Designing a minibinder for a bacterial DUF433 domain-containing protein

The starting design is a helical, 90-residue minibinder that rests mainly through its second and fourth helices against a bacterial DUF433 domain-containing protein.

Target sequence: MTTTYQNGTTTQNGAAEQPGELVRELYGGEIYEYYPLGKYIVRAPGVCGGRPTFKYTRLEPSVILAQLSFGRTVAEVVAAYQPSRVTVEGVYEAVKLANQAFMALHRTALPQPEEPELALP

Starting binder: GPLTPKEQELYDALEKIYLSIVETADVDLARLLFKKLLTLDLTQITVAFKAFMKLKKEGRFKNAEHDIKLHLIGFEFIMARKVKNLKAAQ

Folding the sequences together gives this model.
């Protein structure tokens, strides 16, 4: 038994959610398969390398989050992307997921300052 | 004003990348470009924006695939805002 997953990934019973059950839907006359991350954001096999996207799109939430970080309001971004799956609720879900990822990535304490080394001639 | 040789090299490279993204509907390349745009300084982002707006004005994005159009919206906003923000910081 190794414990390597504790050193570079989530904790043993970490907060990171396991991929849910694969869902298959009929969309536009074709099968759309995905693992939901919420109601609006999914991981669809074969889409964007399986990274999160807004459902039924190839748009990653990171694109929207970056615009928010530059000061575009939620209302402004939703208006700019109409008609699309970028909705108010979808953007808030992206923020929620980003916060969960941030907390999971930064759960450890800050590194201690490295002790100074004694310099000898 | 006229671009320096280094700026022209960057301009030409970005023009090819925008066209490749649009012509092949390459969202993975769009992702990589988006990430790179976030790191560019004022001179670089200004050149990138100039190339983008020139292609847009020429109608080269008109028939882009739907998801690519969503990426182009993001490109335009980020570049325009970065130019504004970095100029204000001078």
């Amino acid at each position: 038994m190794t414990t390597t997953y504790q050193n570079g990934t989530t904790t043993q019973n970490g907060a990171a959610e396991q991929p849910g059950e694969l869902v298959r839907e009929l969309y536009g006359g074709e099968i759309y398969e995905y693992y939901p991350l919420g109601k609006y954001i999914v991981r669809a096999p074969g889409v964007c390398g399986g990274r999160p996207t807004f459902k039924y799109t190839r748009l990653e939430p990171s694109v929207i989050l970056a615009q928010l970080s530059f000061g575009r309001t939620v209302a402004e971004v939703v208006a700019a992307y109409q008609p699309s799956r970028v909705t108010v609720e979808g953007v808030y879900e992206a923020v929620k997921l980003a916060n969960q990822a941030f907390m999971a990535l930064h759960r450890t304490a800050l590194p201690q300052p490295e002790e100074p080394e004694l310099a000898l001639p | 004003g006229p671009l320096t040789p280094k700026e022209q090299e960057l301009y030409d490279a970005l023009e090819k990348i925008y066209l490749s993204i649009v012509e092949t509907a390459d969202v993975d390349l769009a992702r990589l470009l988006f990430k790179k745009l976030l790191t560019l300084d004022l001179t670089q982002i200004t050149v990138a924006f100039k190339a983008f707006m020139k292609l847009k004005k020429e109608g080269r994005f008109k028939n882009a695939e739907h998801d690519i159009k969503l990426h182009l919206i993001g490109f335009e906003f980020i570049m325009a805002r970065k130019v504004k923000n970095l100029k204000a910081a001078q």

Helix 2 runs from target R51 and E60 to a nonpolar patch at target V63, A66 and F70. Helix 4 stretches from target R58, past target Y81, to that same phenylalanine. Residues belong to the binder unless labelled as the target's, and each design edits the best one so far, the incumbent. All structures and binding effects are computed estimates, with no experimental test behind them.

1. Problem: What happens to binding in the R31Y+H66Q+F77W design? Solution: It is predicted to go up, making this the incumbent. On helix 2, R31 pairs with target E60 but sits beside positive target R51. Y31 removes that likely repulsion, lies against target E60, S62 and V63, and hydrogen-bonds to the serine. On helix 4, the larger W77 keeps target Q67 and R72 and adds target F70, while Q66 has no lasting contact. The edits share the credit.

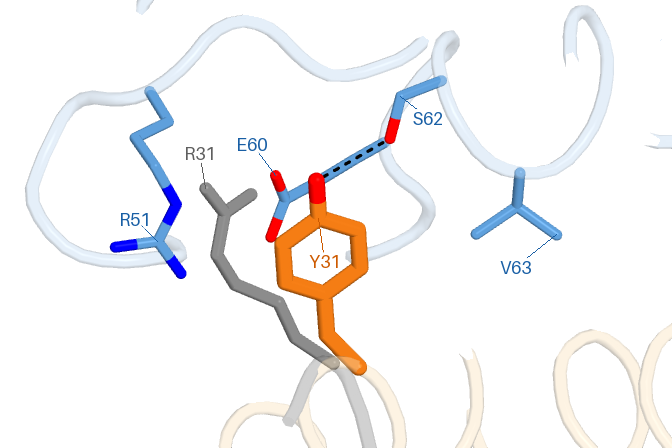
R31Y near target R51, E60, S62 and V63, with the old side chain gray, the new one orange and target residues blue. In every panel, a dashed line is a polar contact in that particular model; the text counts only contacts that most of the models share.

2. Problem: Is D28F+F34Y+I73L positive, negative or null for affinity? Solution: Strongly negative, by prediction. No reliable bound arrangement emerges. F28 cannot reproduce the salt bridge from D28 to target R51, and Y34 adds a hydroxyl to a ring facing nonpolar target V63 and A66. Either could matter, as could reshaping I73 beside target A80 and Y81.

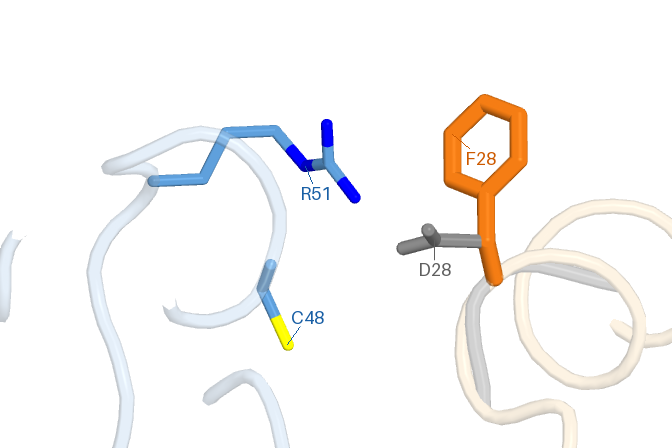
D28F laid onto the incumbent's pose, with target C48 and R51.

3. Problem: Does L70D+G74A hurt binding? Solution: No, it is predicted to help greatly, and this becomes the incumbent. On helix 4, D70 keeps leucine's contacts with target L59 and Y81 and adds a salt bridge to target R85. Nearby, Q66 now engages target Q82 and R85. A74 loses glycine's backbone hydrogen bond to target Y81 and only grazes the surface. The new charge pair is a plausible cause, though neither edit is tested alone.

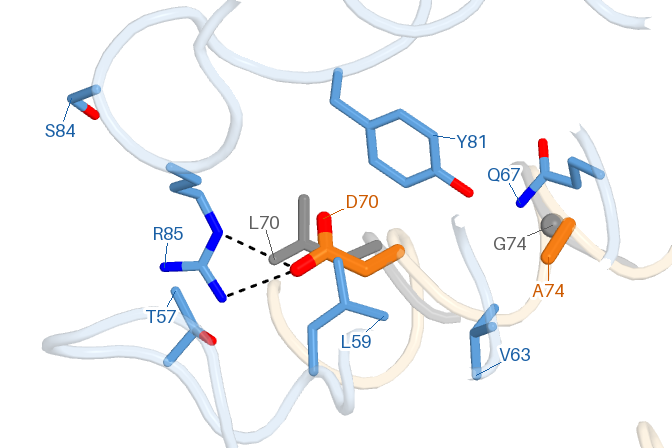
L70D+G74A with target T57, L59, V63, Q67, Y81, S84 and R85.

4. Problem: Would you estimate that A13D+A74L strengthens, weakens or preserves binding? Solution: Weakens it greatly, by this prediction. L74 presses against target V63 and Q67, while Y31 and F34 lose that valine, suggesting that leucine crowds out its neighbors. On helix 1, D13 also gives up alanine's contact with target P121.

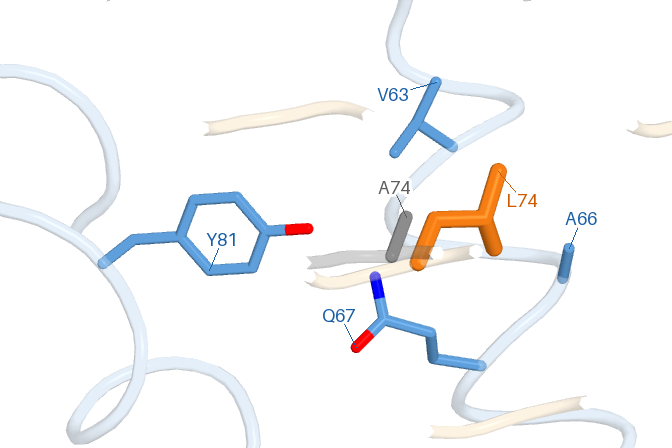
A74L with target V63, A66, Q67 and Y81.

5. Problem: Does binding rise after F34Y+L38A+D67L? Solution: No, predicted binding falls sharply. The binder's placement becomes uncertain, leaving only the old contacts as clues. Leucine cannot replace the salt bridges from D67 to target R58 and R85, and the helix 2 edits alter side chains that cover target V63, A66 and F70.

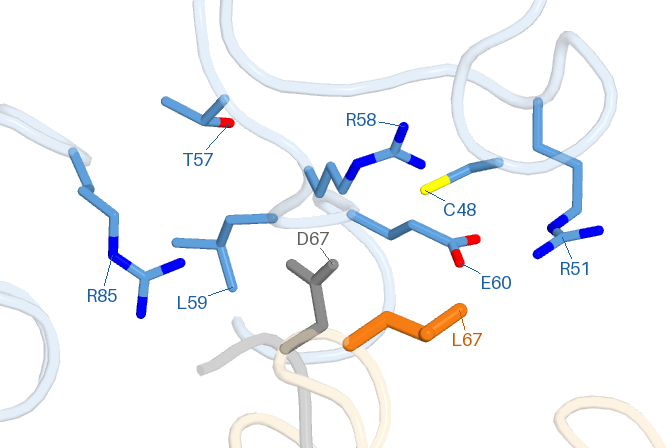
D67L with nearby target residues, including R58 and R85.

6. Problem: Does Q66D+W77D make a better or a worse binder? Solution: A worse one, as modeled. D77 gains a salt bridge to target R72 but gives up tryptophan's coverage of target Q67, F70 and G71. D66 still hydrogen-bonds to target Q82 but leaves target R85, and D28 loses its bridge to target R51. New charge pairs apparently cannot repay these losses.

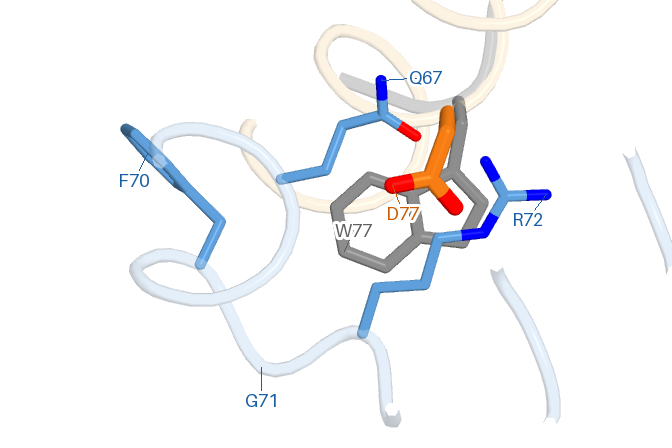
W77D with target Q67, F70, G71 and R72.

7. Problem: What happens to binding with Y31G+W77Y? Solution: It is expected to go down. Glycine has no side chain to meet target E60, S62 and V63, and may loosen helix 2, where D28 loses its salt bridge. Y77 hydrogen-bonds to the backbone of target R72 but no longer reaches target F70 or G71. Both original rings may be useful for the surface they cover.

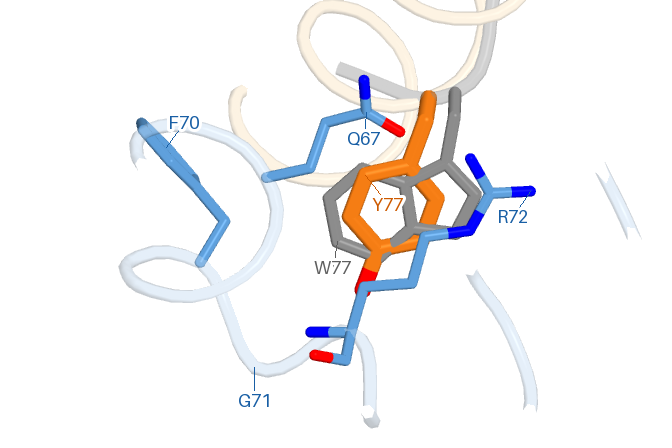
W77Y with target Q67, F70, G71 and R72.

8. Problem: How would you rate Y31R+D70L+A74G for affinity: positive, negative or null? Solution: Strongly negative, in the model. These edits restore starting residues. R31 again sits near target R51, L70 cannot form a salt bridge with target R85, and Q66 disengages. G74 recovers its backbone hydrogen bond to target Y81, which seems too little compensation.

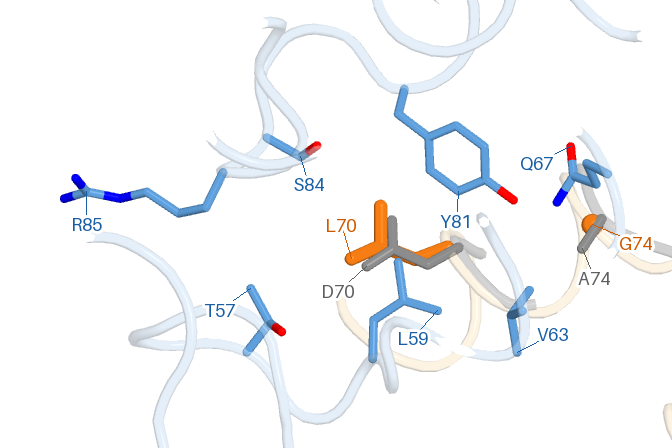
D70L+A74G with target T57, L59, V63, Q67, Y81, S84 and R85.

9. Problem: Does E65K+H71A+I78P hurt binding? Solution: Yes, it is predicted to hurt badly, and no dependable complex is found. K65 reverses a loop charge that pairs with target R58, and A71 shortens a side chain resting on target L59. Proline replaces I78 beside target Q67 and F70 and may kink helix 4. Any of these could contribute.

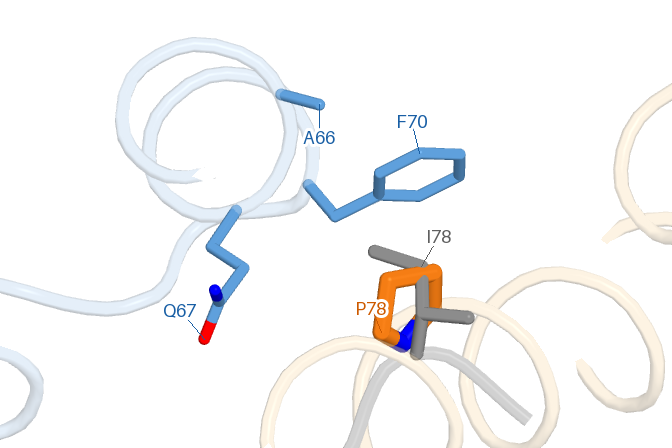
I78P with target A66, Q67 and F70.

10. Problem: At your best guess, does Q66R+A74S+N85M strengthen, weaken or preserve binding? Solution: Weakens it markedly, by this computed estimate. R66 hydrogen-bonds to the backbone of target Q82 but brings positive charge beside target R85, a likely penalty. S74 bonds to target Y81 and M85 leans on target F70, yet Y31 and D70 lose their hydrogen bonds to target S62 and Y81, respectively.

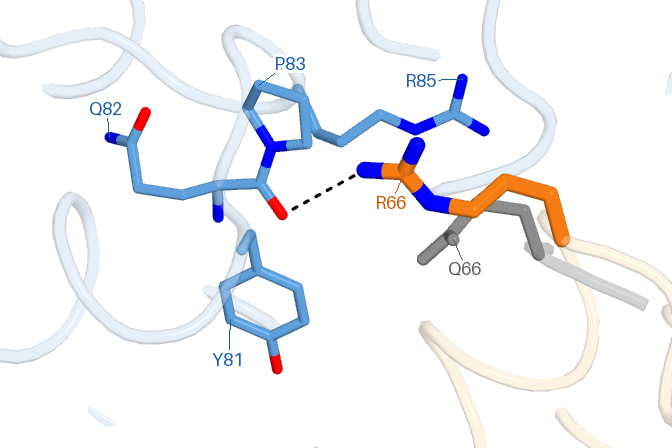
Q66R with target Y81, Q82, P83 and R85.

11. Problem: Can you determine whether binding rises after F34W+D67N+D70G? Solution: It falls steeply in the prediction, with no trustworthy placement on the target. Neutral N67 and G70 remove the charges that pair with target R58 and R85, a plausible cause. The bulkier W34 may also fit poorly against target V63 and A66.

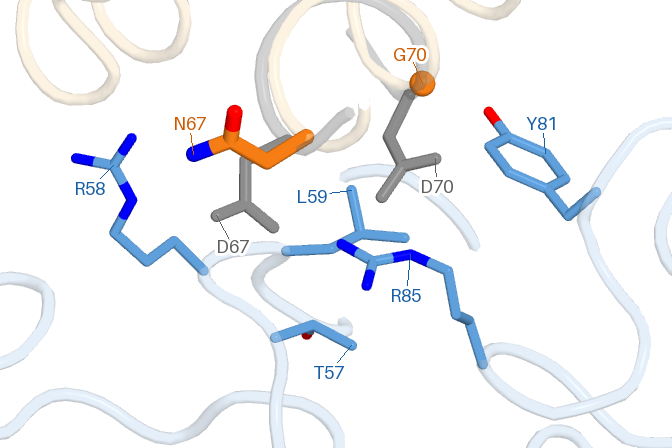
D67N+D70G laid onto the incumbent's pose, with target T57, R58, L59, Y81 and R85.

12. Problem: Does V27Q+L40I yield a better or a worse binder? Solution: A far worse one, by prediction. Q27 keeps valine's contact with target R58 and adds a hydrogen bond, but E65 loses its salt bridge to that arginine. Y31 loses target S62 and V63, and loop residue I40 now only brushes target L120. The new bond may come at the expense of a better network.

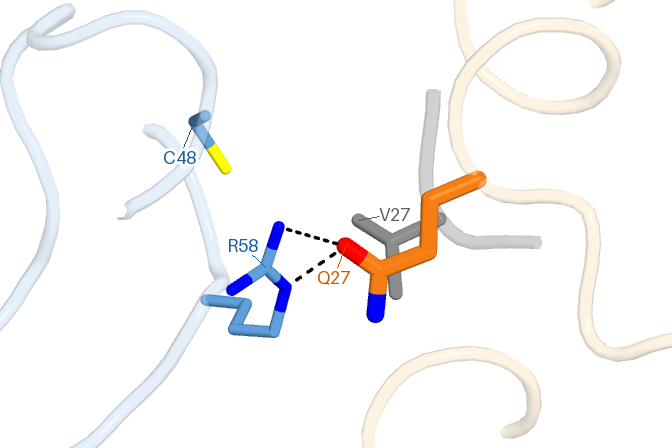
V27Q with target C48 and R58.

13. Problem: What happens to binding in the Y31R+D70L design? Solution: It is expected to go far down. As in design 8, R31 approaches target R51, the bridge from position 70 to target R85 disappears, and Q66 lets go. This time A74 remains, so that alanine alone cannot preserve the predicted gains.

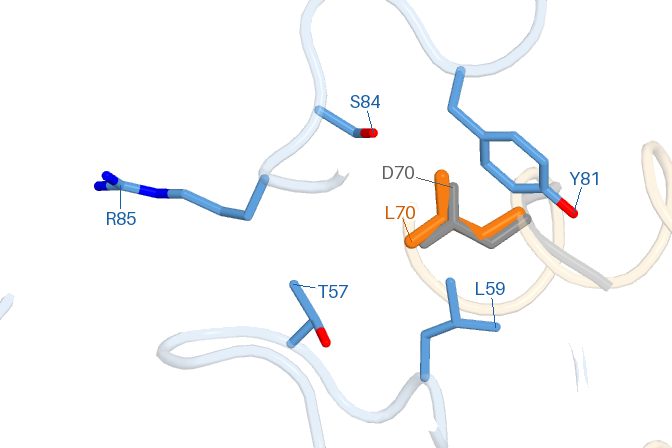
D70L with target T57, L59, Y81, S84 and R85.

14. Problem: Is Y31D+F34Y+E65Q positive, negative or null for affinity? Solution: Strongly negative, as computed, and the binding geometry is unresolved. D31 would swap a ring for negative charge near target E60, while neutral Q65 cannot keep the salt bridge to target R58. F34Y again accompanies a large loss, but is never tested alone.

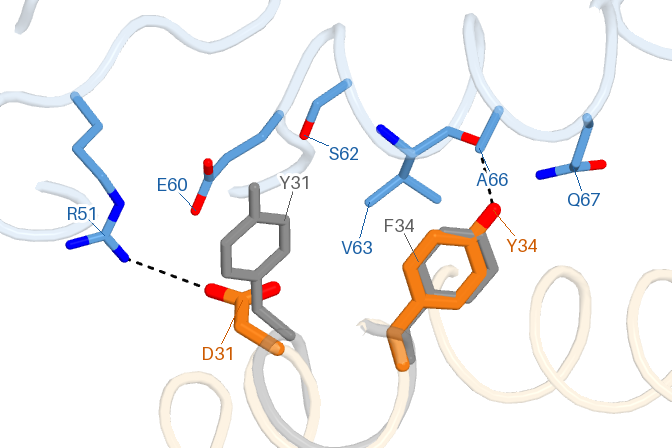
Y31D+F34Y with target R51, E60, S62, V63, A66 and Q67.

15. Problem: Does K16D+M53E+A89Q hurt binding? Solution: No, it is predicted to help, and this becomes the incumbent. These positions, on helices 1, 3 and 4, make no lasting target contact before or after, so contacts do not explain the gain. A more negative binder might suit this arginine-rich site, but that is conjecture.

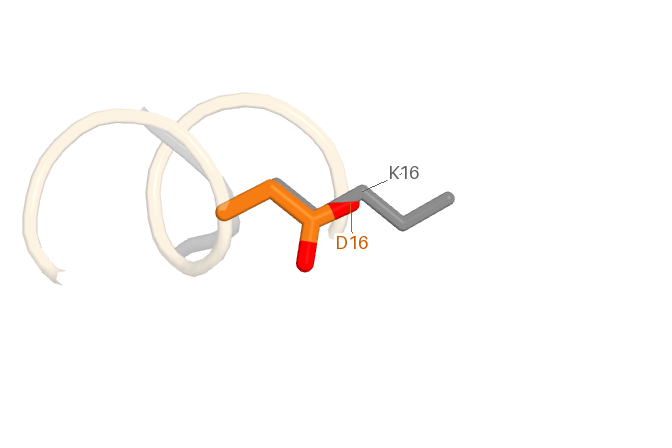
K16D, with no target residue close enough to draw.

16. Problem: Would you expect D41S+Q44E+E65D to strengthen, weaken or preserve binding? Solution: It roughly preserves it, by this prediction, and the incumbent stays. The shorter D65 keeps the salt bridge to target R58, suggesting that either acid can serve. Positions 41 and 44 have no consistent target partner in either design.

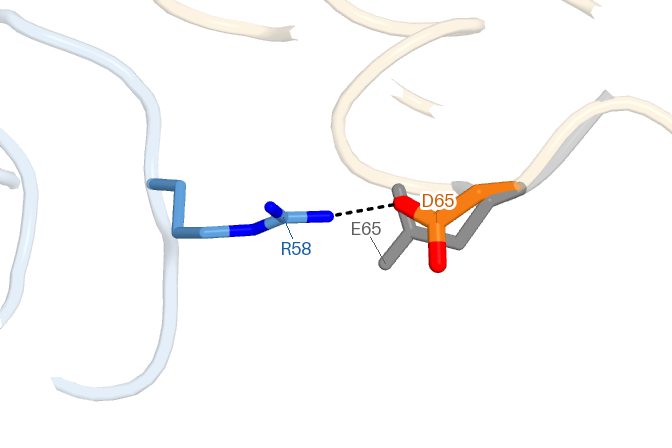
E65D with target R58.

The best overall is design 15, which carries K16D+R31Y+M53E+H66Q+L70D+G74A+F77W+A89Q and is predicted to bind far better than the start, with a confidently modeled interface.

Final binder: GPLTPKEQELYDALEDIYLSIVETADVDLAYLLFKKLLTLDLTQITVAFKAFEKLKKEGRFKNAEQDIKDHLIAFEWIMARKVKNLKAQQ

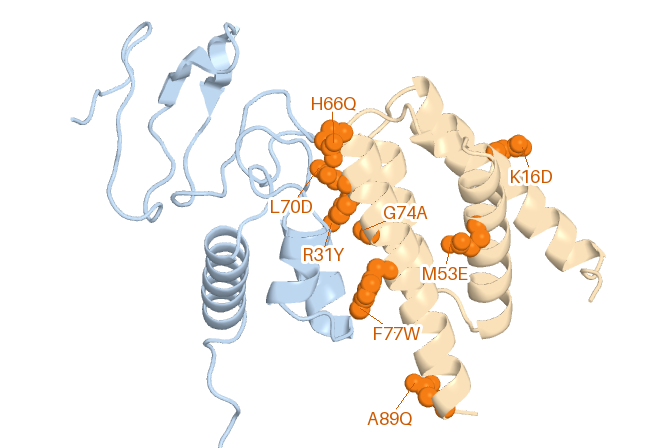
The final complex, with the target pale blue, the binder pale orange and side chains that differ from the start as orange spheres.

The predictions favor a binder that meets the target's loop arginines with acids: D28 for target R51, E or D at 65 for target R58, D70 for target R85, and D67 between the latter two arginines. Neutral, polar Q66 supports this region through target Q82 and R85.

They also favor broad aromatic and nonpolar packing. Y31 covers target E60 and V63 while bonding to target S62, and F34 meets target V63 and A66. L38, W77 and I78 gather around target F70, helped by R81 and K82. H71 rests on target L59 and I73 on target A80 and Y81, with a small alanine at 74.

Because the edits come in groups, the warnings are inferences. The predictions disfavor removing the interface acids, placing arginine at 31 or 66, shrinking the rings at 31 and 77, enlarging F34 or A74, putting glutamine at 27, and introducing proline into helix 4. They give little reason to trade established contacts for an extra hydrogen bond or salt bridge.